# Designing a minibinder for the ribonuclease P protein component

The target is the ribonuclease P protein component from a Chloroflexota bacterium.

Target sequence: MLIDSLNKGTDFNRVRRYGKREKYKFVTLSILSTQNDHFRLGFQISKKIGNAVRRNRIRRQIRHLFYEIFEKIVEQKRIKSLWILIYVSPDIDKVNFRDFRSYLYNYFNLID

Starting binder: SIEDAWFILAERYYESLKNLTPELARRIIAELERFLRENPGASEEIRRSAQRKIAKLRAFLAEN

Structure prediction before any mutation:
Amino acid sequence: MLIDSLNKGTDFNRVRRYGKREKYKFVTLSILSTQNDHFRLGFQISKKIGNAVRRNRIRRQIRHLFYEIFEKIVEQKRIKSLWILIYVSPDIDKVNFRDFRSYLYNYFNLID
Amino acid sequence: SIEDAWFILAERYYESLKNLTPELARRIIAELERFLRENPGASEEIRRSAQRKIAKLRAFLAEN
Repeated sequence: MLIDSLNKGTDFNRVRRYGKREKYKFVTLSILSTQNDHFRLGFQISKKIGNAVRRNRIRRQIRHLFYEIFEKIVEQKRIKSLWILIYVSPDIDKVNFRDFRSYLYNYFNLID
Repeated sequence: SIEDAWFILAERYYESLKNLTPELARRIIAELERFLRENPGASEEIRRSAQRKIAKLRAFLAEN
């Protein structure tokens, strides 16, 4: 399983423009099915959340969650390529991450 | 915290997959095993994830 960043530029904007939108509380996903053998994950984190240290901690936490989800998708769904852009709103602290994980498992039809 | 230390180590694991070598695999296994020894209070979810990652790296070593 290979996972790359979805950095600002053409690919980032493609996911922003054409990805399927899915919202869970204060997190919005833009999900684009792709055919290359890479998962890609990008972030747009509101600066209103706090300073760079706090934004980086939130980014790391969500990145870890999605890496675990991608691992399960590869194991259970034979999908090897999916690009996701993640928008994080200022109220992210109100999100229970165990519940968010369960939501993602259900959304992707994954068995824990 | 234990969770913060885990997220950093897990990120190292996923980054290692981009250019995985037997030497790097052995190093990451050692770090995962150390994390488990030093953090007995880690959640069951974290412990299972660490063991799965160790198993995958060992499978890589068996093939390479």

All structures and binding effects here are computed rather than measured, and they may be mistaken.

## Helix 1 and its partners on the target

The first mutant changes binder Phe7 to Leu and Lys18 to Arg, both on helix 1. Relative to the starting design, it is predicted to bind better. Leu7 rests against the target's Arg60, Gln61 and His64 as Phe did, so this patch needs no aromatic ring. Arg18 keeps the lysine's hydrogen bond to the target's Ile3 backbone and its salt bridge to the target's Asp4, and its longer side chain also touches the target's Leu2. Either change could be responsible, and both carry forward in the running best.

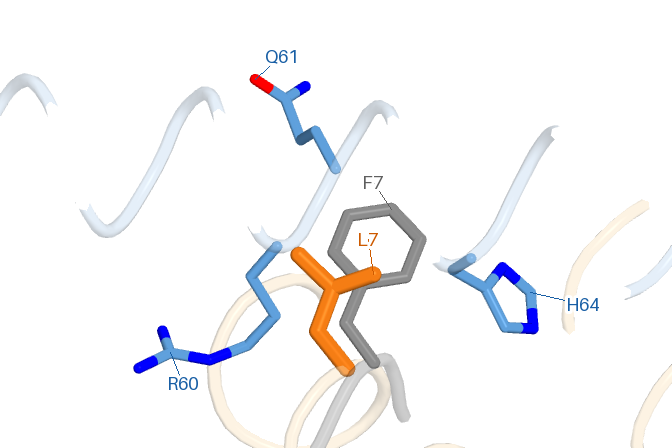
Binder Phe7 to Leu beside target Arg60, Gln61 and His64, with the old side chain gray, the new one orange and the target's residues blue. In every panel, a dashed line is a polar contact in that particular model; the text goes by what most predictions agree on, which may be fewer bonds.

The next mutant changes binder Asp4 to Trp and Ile8 to Tyr. Its predicted engagement of the target wanes. Trp4 lies against the target's Arg57 and Gln61 but cannot form the salt bridge Asp made with Arg57, while Tyr8, like Ile, only grazes Arg60. Trading a charge pair for bulk is a plausible cost on this arginine-rich surface.

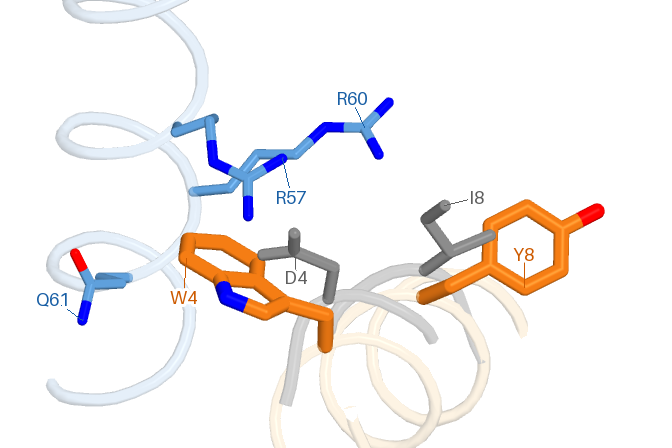
Binder Asp4 to Trp and Ile8 to Tyr, with target Arg57, Arg60 and Gln61.

Now binder Glu3 goes to Tyr, Ile8 to Gln and, on helix 3, Arg52 to Asp. The model suggests that these changes leave affinity far lower than before. Glu3 had a salt bridge to the target's Arg57 and a hydrogen bond to Gln61, whereas Tyr merely leans on Gln61. Gln8 makes no lasting contact. Asp52 relieves a like-charge approach to the target's Lys72, but gives up the salt bridge to Glu68 and puts an acid near an acidic surface.

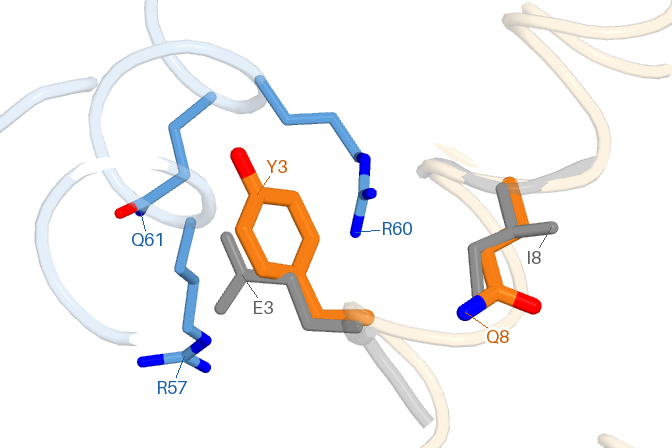
Binder Glu3 to Tyr and Ile8 to Gln, with target Arg57, Arg60 and Gln61.

Introducing Leu7 to Ile and Lys53 to Leu into the binder sharply decreases its predicted affinity. The mutant cannot be placed reliably on the target, so its new contacts are unknown. Ile keeps position 7 hydrophobic, whereas Leu53, on helix 3, lacks the charge that paired Lys with the target's Glu68. That makes position 53 the likelier culprit, though this mutant cannot separate the two.

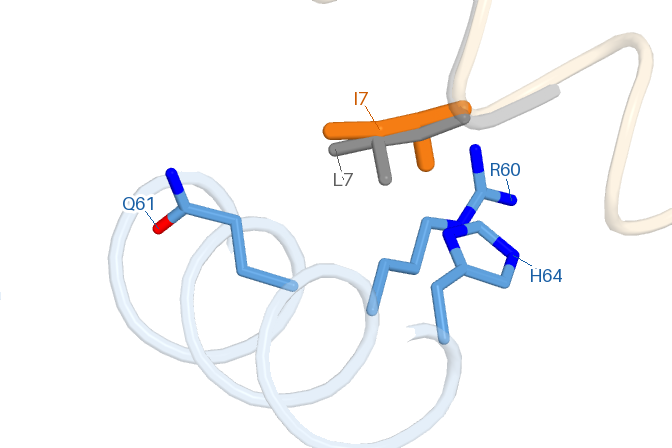
Binder Leu7 to Ile, with target Arg60, Gln61 and His64.

## Charged positions on helices 1 and 3

Here binder Glu11 becomes Asp, Glu45 becomes Asp and Lys56 becomes Asn. Against the running best, this mutant loses on predicted affinity. Asp11 retains the salt bridges to the target's Arg60 and Arg63 and adds a hydrogen bond to His64. The visible losses are on helix 3: the shorter Asp45 no longer pairs with the target's Arg101 and only brushes Arg98, and Asn56 drops the lysine's links to Glu71 and Glu75. Keeping a charge, as at position 45, need not keep a salt bridge.

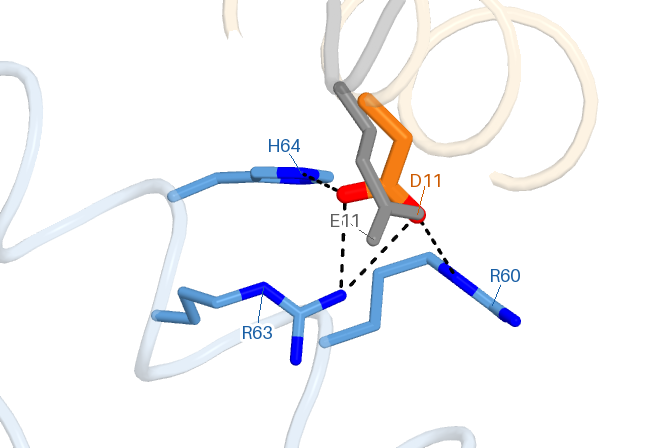
Binder Glu11 to Asp, with target Arg60, Arg63 and His64.

The mutant with binder Glu3 to Tyr, Asp4 to Glu and Ala10 to Tyr is expected to bind much less strongly. Tyr3 again forfeits the pairing with the target's Arg57, although Glu4 keeps its own. Where Ala10 simply touched the target's His64, Tyr10 lies against His64 and Tyr67 and hydrogen bonds to the backbone of Arg60 and His64. Meanwhile binder Arg52 and Lys53 both lose the target's Glu68. One reading is that the large ring shifts the binder, so that local gains cost contacts elsewhere.

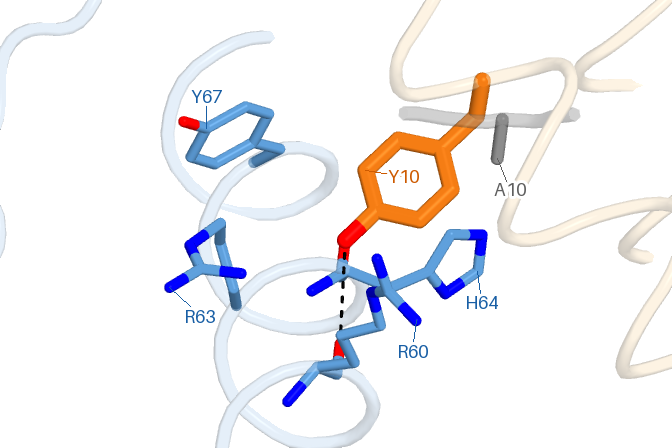
Binder Ala10 to Tyr, with target Arg60, Arg63, His64 and Tyr67.

Next come binder Glu3 to Met, Glu45 to His and Lys56 to Phe. Relative to the running best, the mutant is predicted to bind far worse. Met3 and Phe56 find no stable partner, and His45 touches the target's Arg101 without the salt bridge Glu made. Stripping charges from several positions at once probably suits this highly charged face poorly, but no single loss can be blamed.

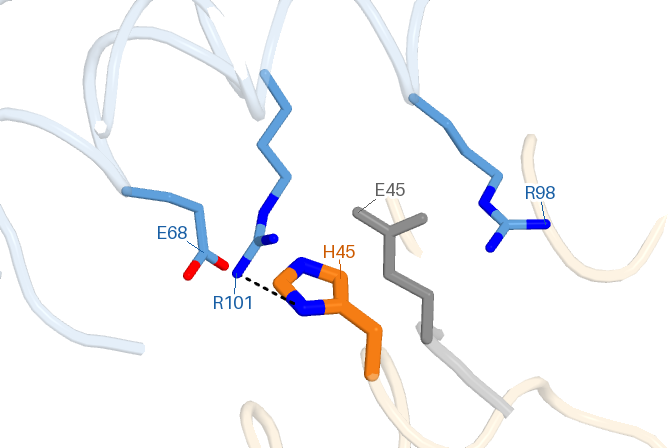
Binder Glu45 to His, with target Glu68, Arg98 and Arg101.

## Positions 7, 11 and 14 along helix 1

With binder Glu11 to Tyr, Tyr14 to Lys and Glu45 to Arg, predicted engagement of the target falls steeply. No dependable binding arrangement emerges, leaving only the old contacts to reason from. Glu11 paired with the target's Arg60 and Arg63, while Tyr14 lay against Tyr67 and Glu71 and hydrogen bonded to the latter. Those roles call for an acid and a broad ring with a polar tip. Arg45 would also bring a positive charge toward the target's Arg101.

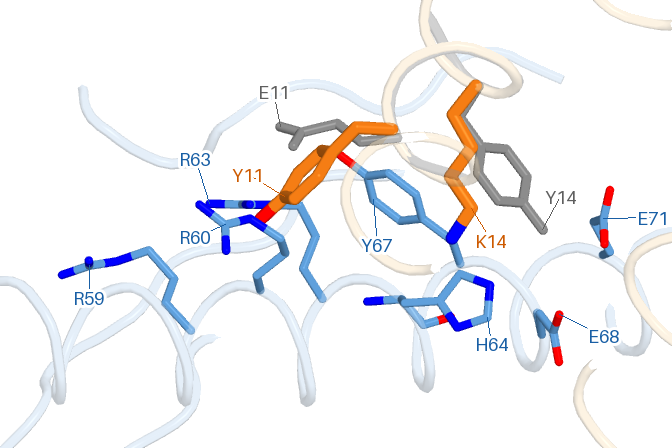
Binder Tyr14 to Lys and Glu11 to Tyr, laid onto the earlier design's pose, with target Arg59, Arg60, Arg63, His64, Tyr67, Glu68 and Glu71.

Another mutant combines binder Ser1 to Gly, Tyr14 to Lys and Glu45 to Ile. The model puts its affinity far below that of the running best, and its placement is uncertain. Ser1, at the chain's tip, hardly reached the target's Arg57, so the other changes are more suspect. Lys14 could in principle pair with the target's Glu71 but offers no flat face to Tyr67, and Ile45 has no charge for Arg101.

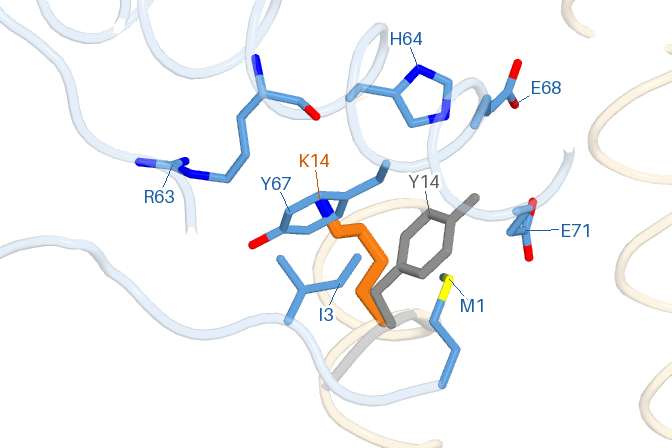
Binder Tyr14 to Lys, laid onto the earlier design's pose, with target Met1, Ile3, Arg63, His64, Tyr67, Glu68 and Glu71.

Introducing Leu7 to Asp together with Tyr14 to Lys greatly decreases the binder's computed affinity. Again no trustworthy complex results. An acid might seem suited to the target's Arg60, but Leu7 fitted against that residue, Gln61 and His64 through nonpolar contact, and burying a charge there is probably costly. The missing Tyr14 ring could also account for the drop.

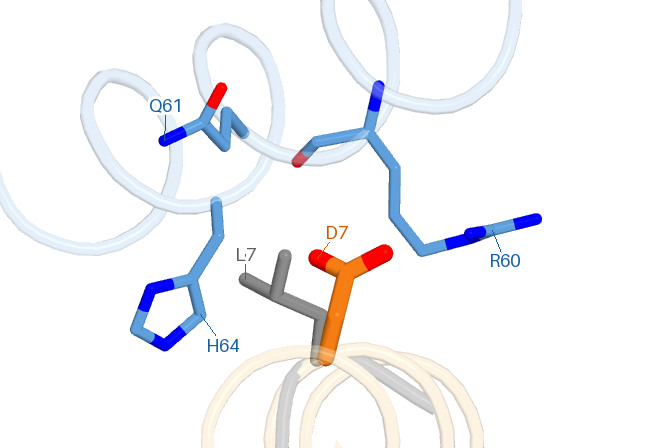
Binder Leu7 to Asp, laid onto the earlier design's pose, with target Arg60, Gln61 and His64.

Binder Leu7 to Asn, Glu11 to Ala and Tyr14 to His follow. Against the running best, this mutant loses heavily on predicted affinity, with no clear docking position. Asn7 makes a hydrophobic contact polar, and Ala11 cannot pair with the target's Arg60 or Arg63. His14 is still a ring, but a shorter one that may not reach the target's Glu71 as Tyr did.

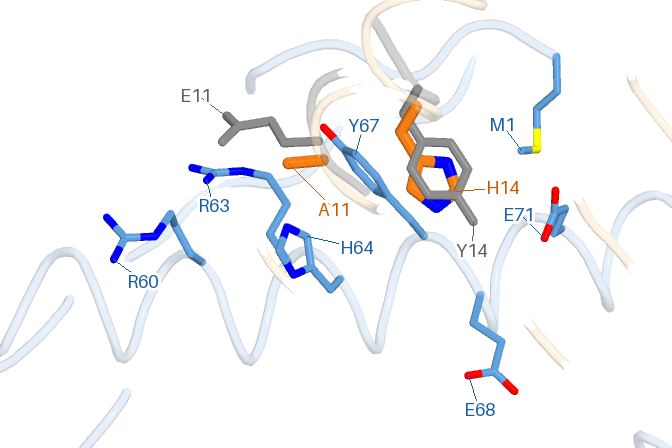
Binder Tyr14 to His and Glu11 to Ala, with target Met1, Arg60, Arg63, His64, Tyr67, Glu68 and Glu71.

The mutant carrying binder Asp4 to Ile, Trp6 to Asn and Leu7 to Thr is expected to bind far less strongly. Its position on the target is also unresolved. Ile4 removes the charge that met the target's Arg57. Trp6 and Leu7 both lay against the target's His64, and their smaller, more polar replacements would presumably cover it poorly.

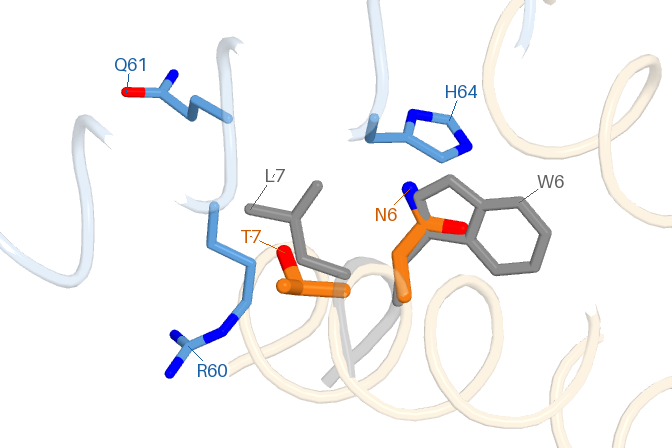
Binder Leu7 to Thr and Trp6 to Asn, laid onto the earlier design's pose, with target Arg60, Gln61 and His64.

## Position 7 and the rim of the interface

Now binder Ser1 changes to Asn, Leu7 to Ile and Lys56 to Gly. Relative to the running best, the mutant is predicted to bind better. Ile7 sits against the target's Arg60, Gln61 and His64, as Leu did. Asn1 and Gly56 make no steady contact, so the lysine's salt bridges to the target's Glu71 and Glu75 are gone. Binder Lys53, however, picks up Glu71, Tyr14 moves its hydrogen bond to Glu68, and Glu45 settles against Arg101.

A subtle reseating may explain the gain, though no one change can claim it. The result suggests that Lys56 is dispensable, and that Lys53 to Leu was the trouble in the earlier Ile7 mutant. All three changes join the running best.

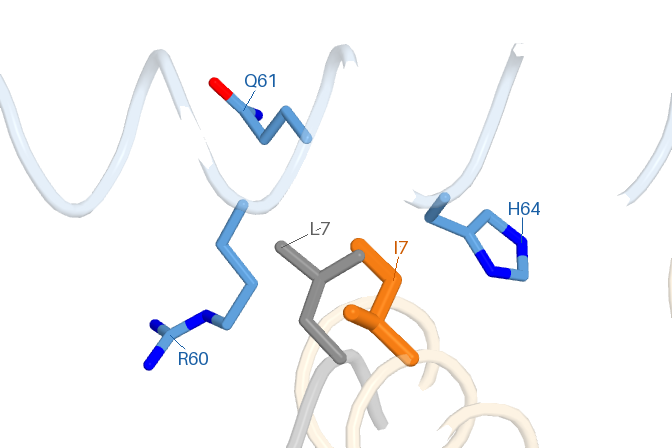
Binder Leu7 to Ile, with target Arg60, Gln61 and His64.

With binder Asp4 to Trp, Ile7 to Asn and Tyr14 to Met, modelled engagement of the target weakens greatly. The mutant has no convincing fit. Trp4 cannot form a salt bridge to the target's Arg57, and Asn7 again makes that position polar. Met14 is hydrophobic, but lacks both the ring that met the target's Met1, Tyr67 and Glu71 and the hydroxyl that bonded to Glu68.

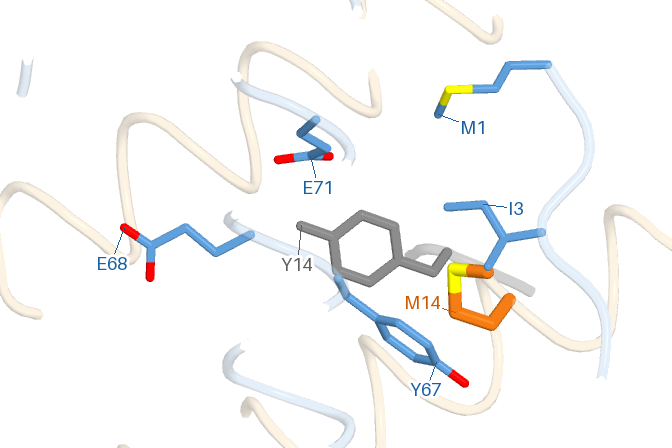
Binder Tyr14 to Met, with target Met1, Ile3, Tyr67, Glu68 and Glu71.

Binder Glu11 to Asp, Arg18 to Glu and Arg52 to Tyr come next. The model suggests that they leave affinity much lower than before, and it offers no reliable complex. Asp11 kept its salt bridges in an earlier mutant, and Arg52's only notable contact by now is a like-charge approach to the target's Lys72. Suspicion therefore falls on Glu18, which would face the target's Asp4 with the same charge and cannot donate a hydrogen bond to its Ile3 backbone.

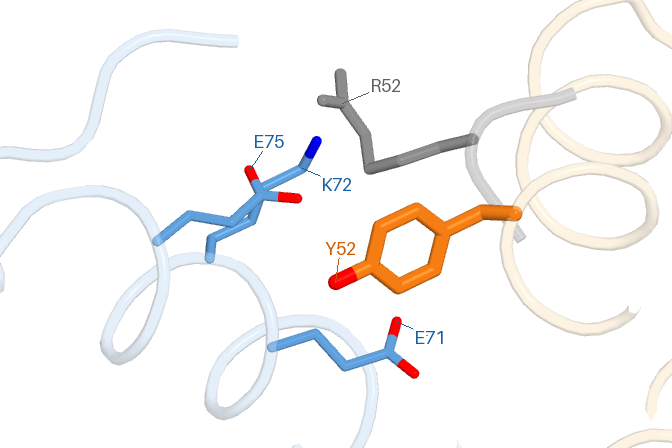
Binder Arg52 to Tyr, with target Glu71, Lys72 and Glu75.

Introducing Ile7 to Leu and Ser43 to Gly into the binder decreases its predicted affinity by a wide margin. The contacts do not explain this. Leu7 meets the same target residues as Ile, loop position 43 has no steady contact either way, and binder Glu3 even regains its links to the target's Arg57 and Gln61. Ile may fit this version of the binder better, or Gly may loosen the loop before helix 3.

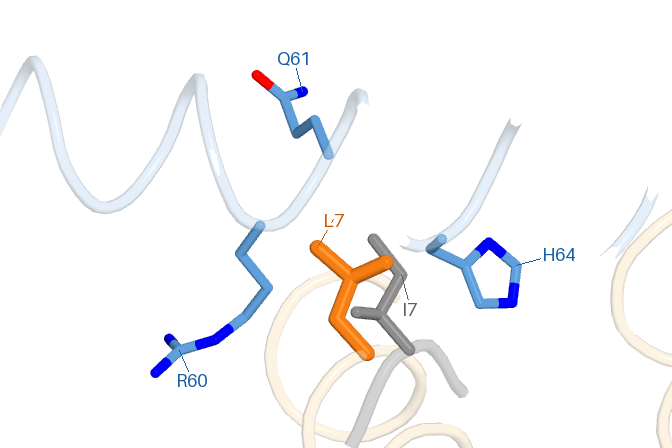
Binder Ile7 to Leu, with target Arg60, Gln61 and His64.

## What this target wants from a binder

The best design overall carries Ser1 to Asn, Phe7 to Ile, Lys18 to Arg and Lys56 to Gly. It is predicted to bind far better than the starting design, with a confidently modelled interface.

Final binder: NIEDAWIILAERYYESLRNLTPELARRIIAELERFLRENPGASEEIRRSAQRKIAGLRAFLAEN

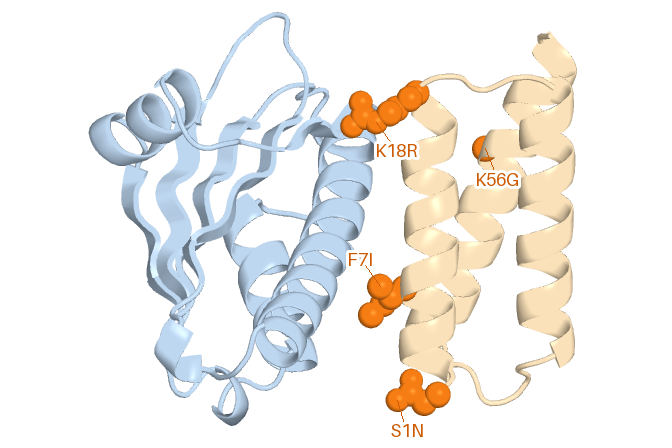
The whole final complex, with the target pale blue, the binder pale orange and the side chains that differ from the start as orange spheres.

On binder helix 1, the predictions favor a branched hydrophobic residue at position 7, Ile in the best design, against the target's Arg60, Gln61 and His64, with binder Trp6 also covering His64. They favor acids at positions 4 and 11 for the target's Arg57 and Arg63, Tyr at 14 for its Met1, Tyr67, Glu68 and Glu71, and Arg at 18 for its Leu2, Ile3 and Asp4.

On helix 3, they favor Glu at 45 to reach the target's Arg98 and Arg101, Ser at 49 to hydrogen bond with Glu68, and Lys at 53 to pair with Glu68 and Glu71. Binder positions 1 and 56 need not touch the target.

Because every mutant combines changes, the warnings are inferences. The predictions disfavor polar residues at binder position 7, loss of the tyrosine at 14, and removal or reversal of the charges at 4, 11, 18, 45 and 53. Mutants that put a bulky ring at 3, 4 or 10 also fare worse, even when the ring adds contacts.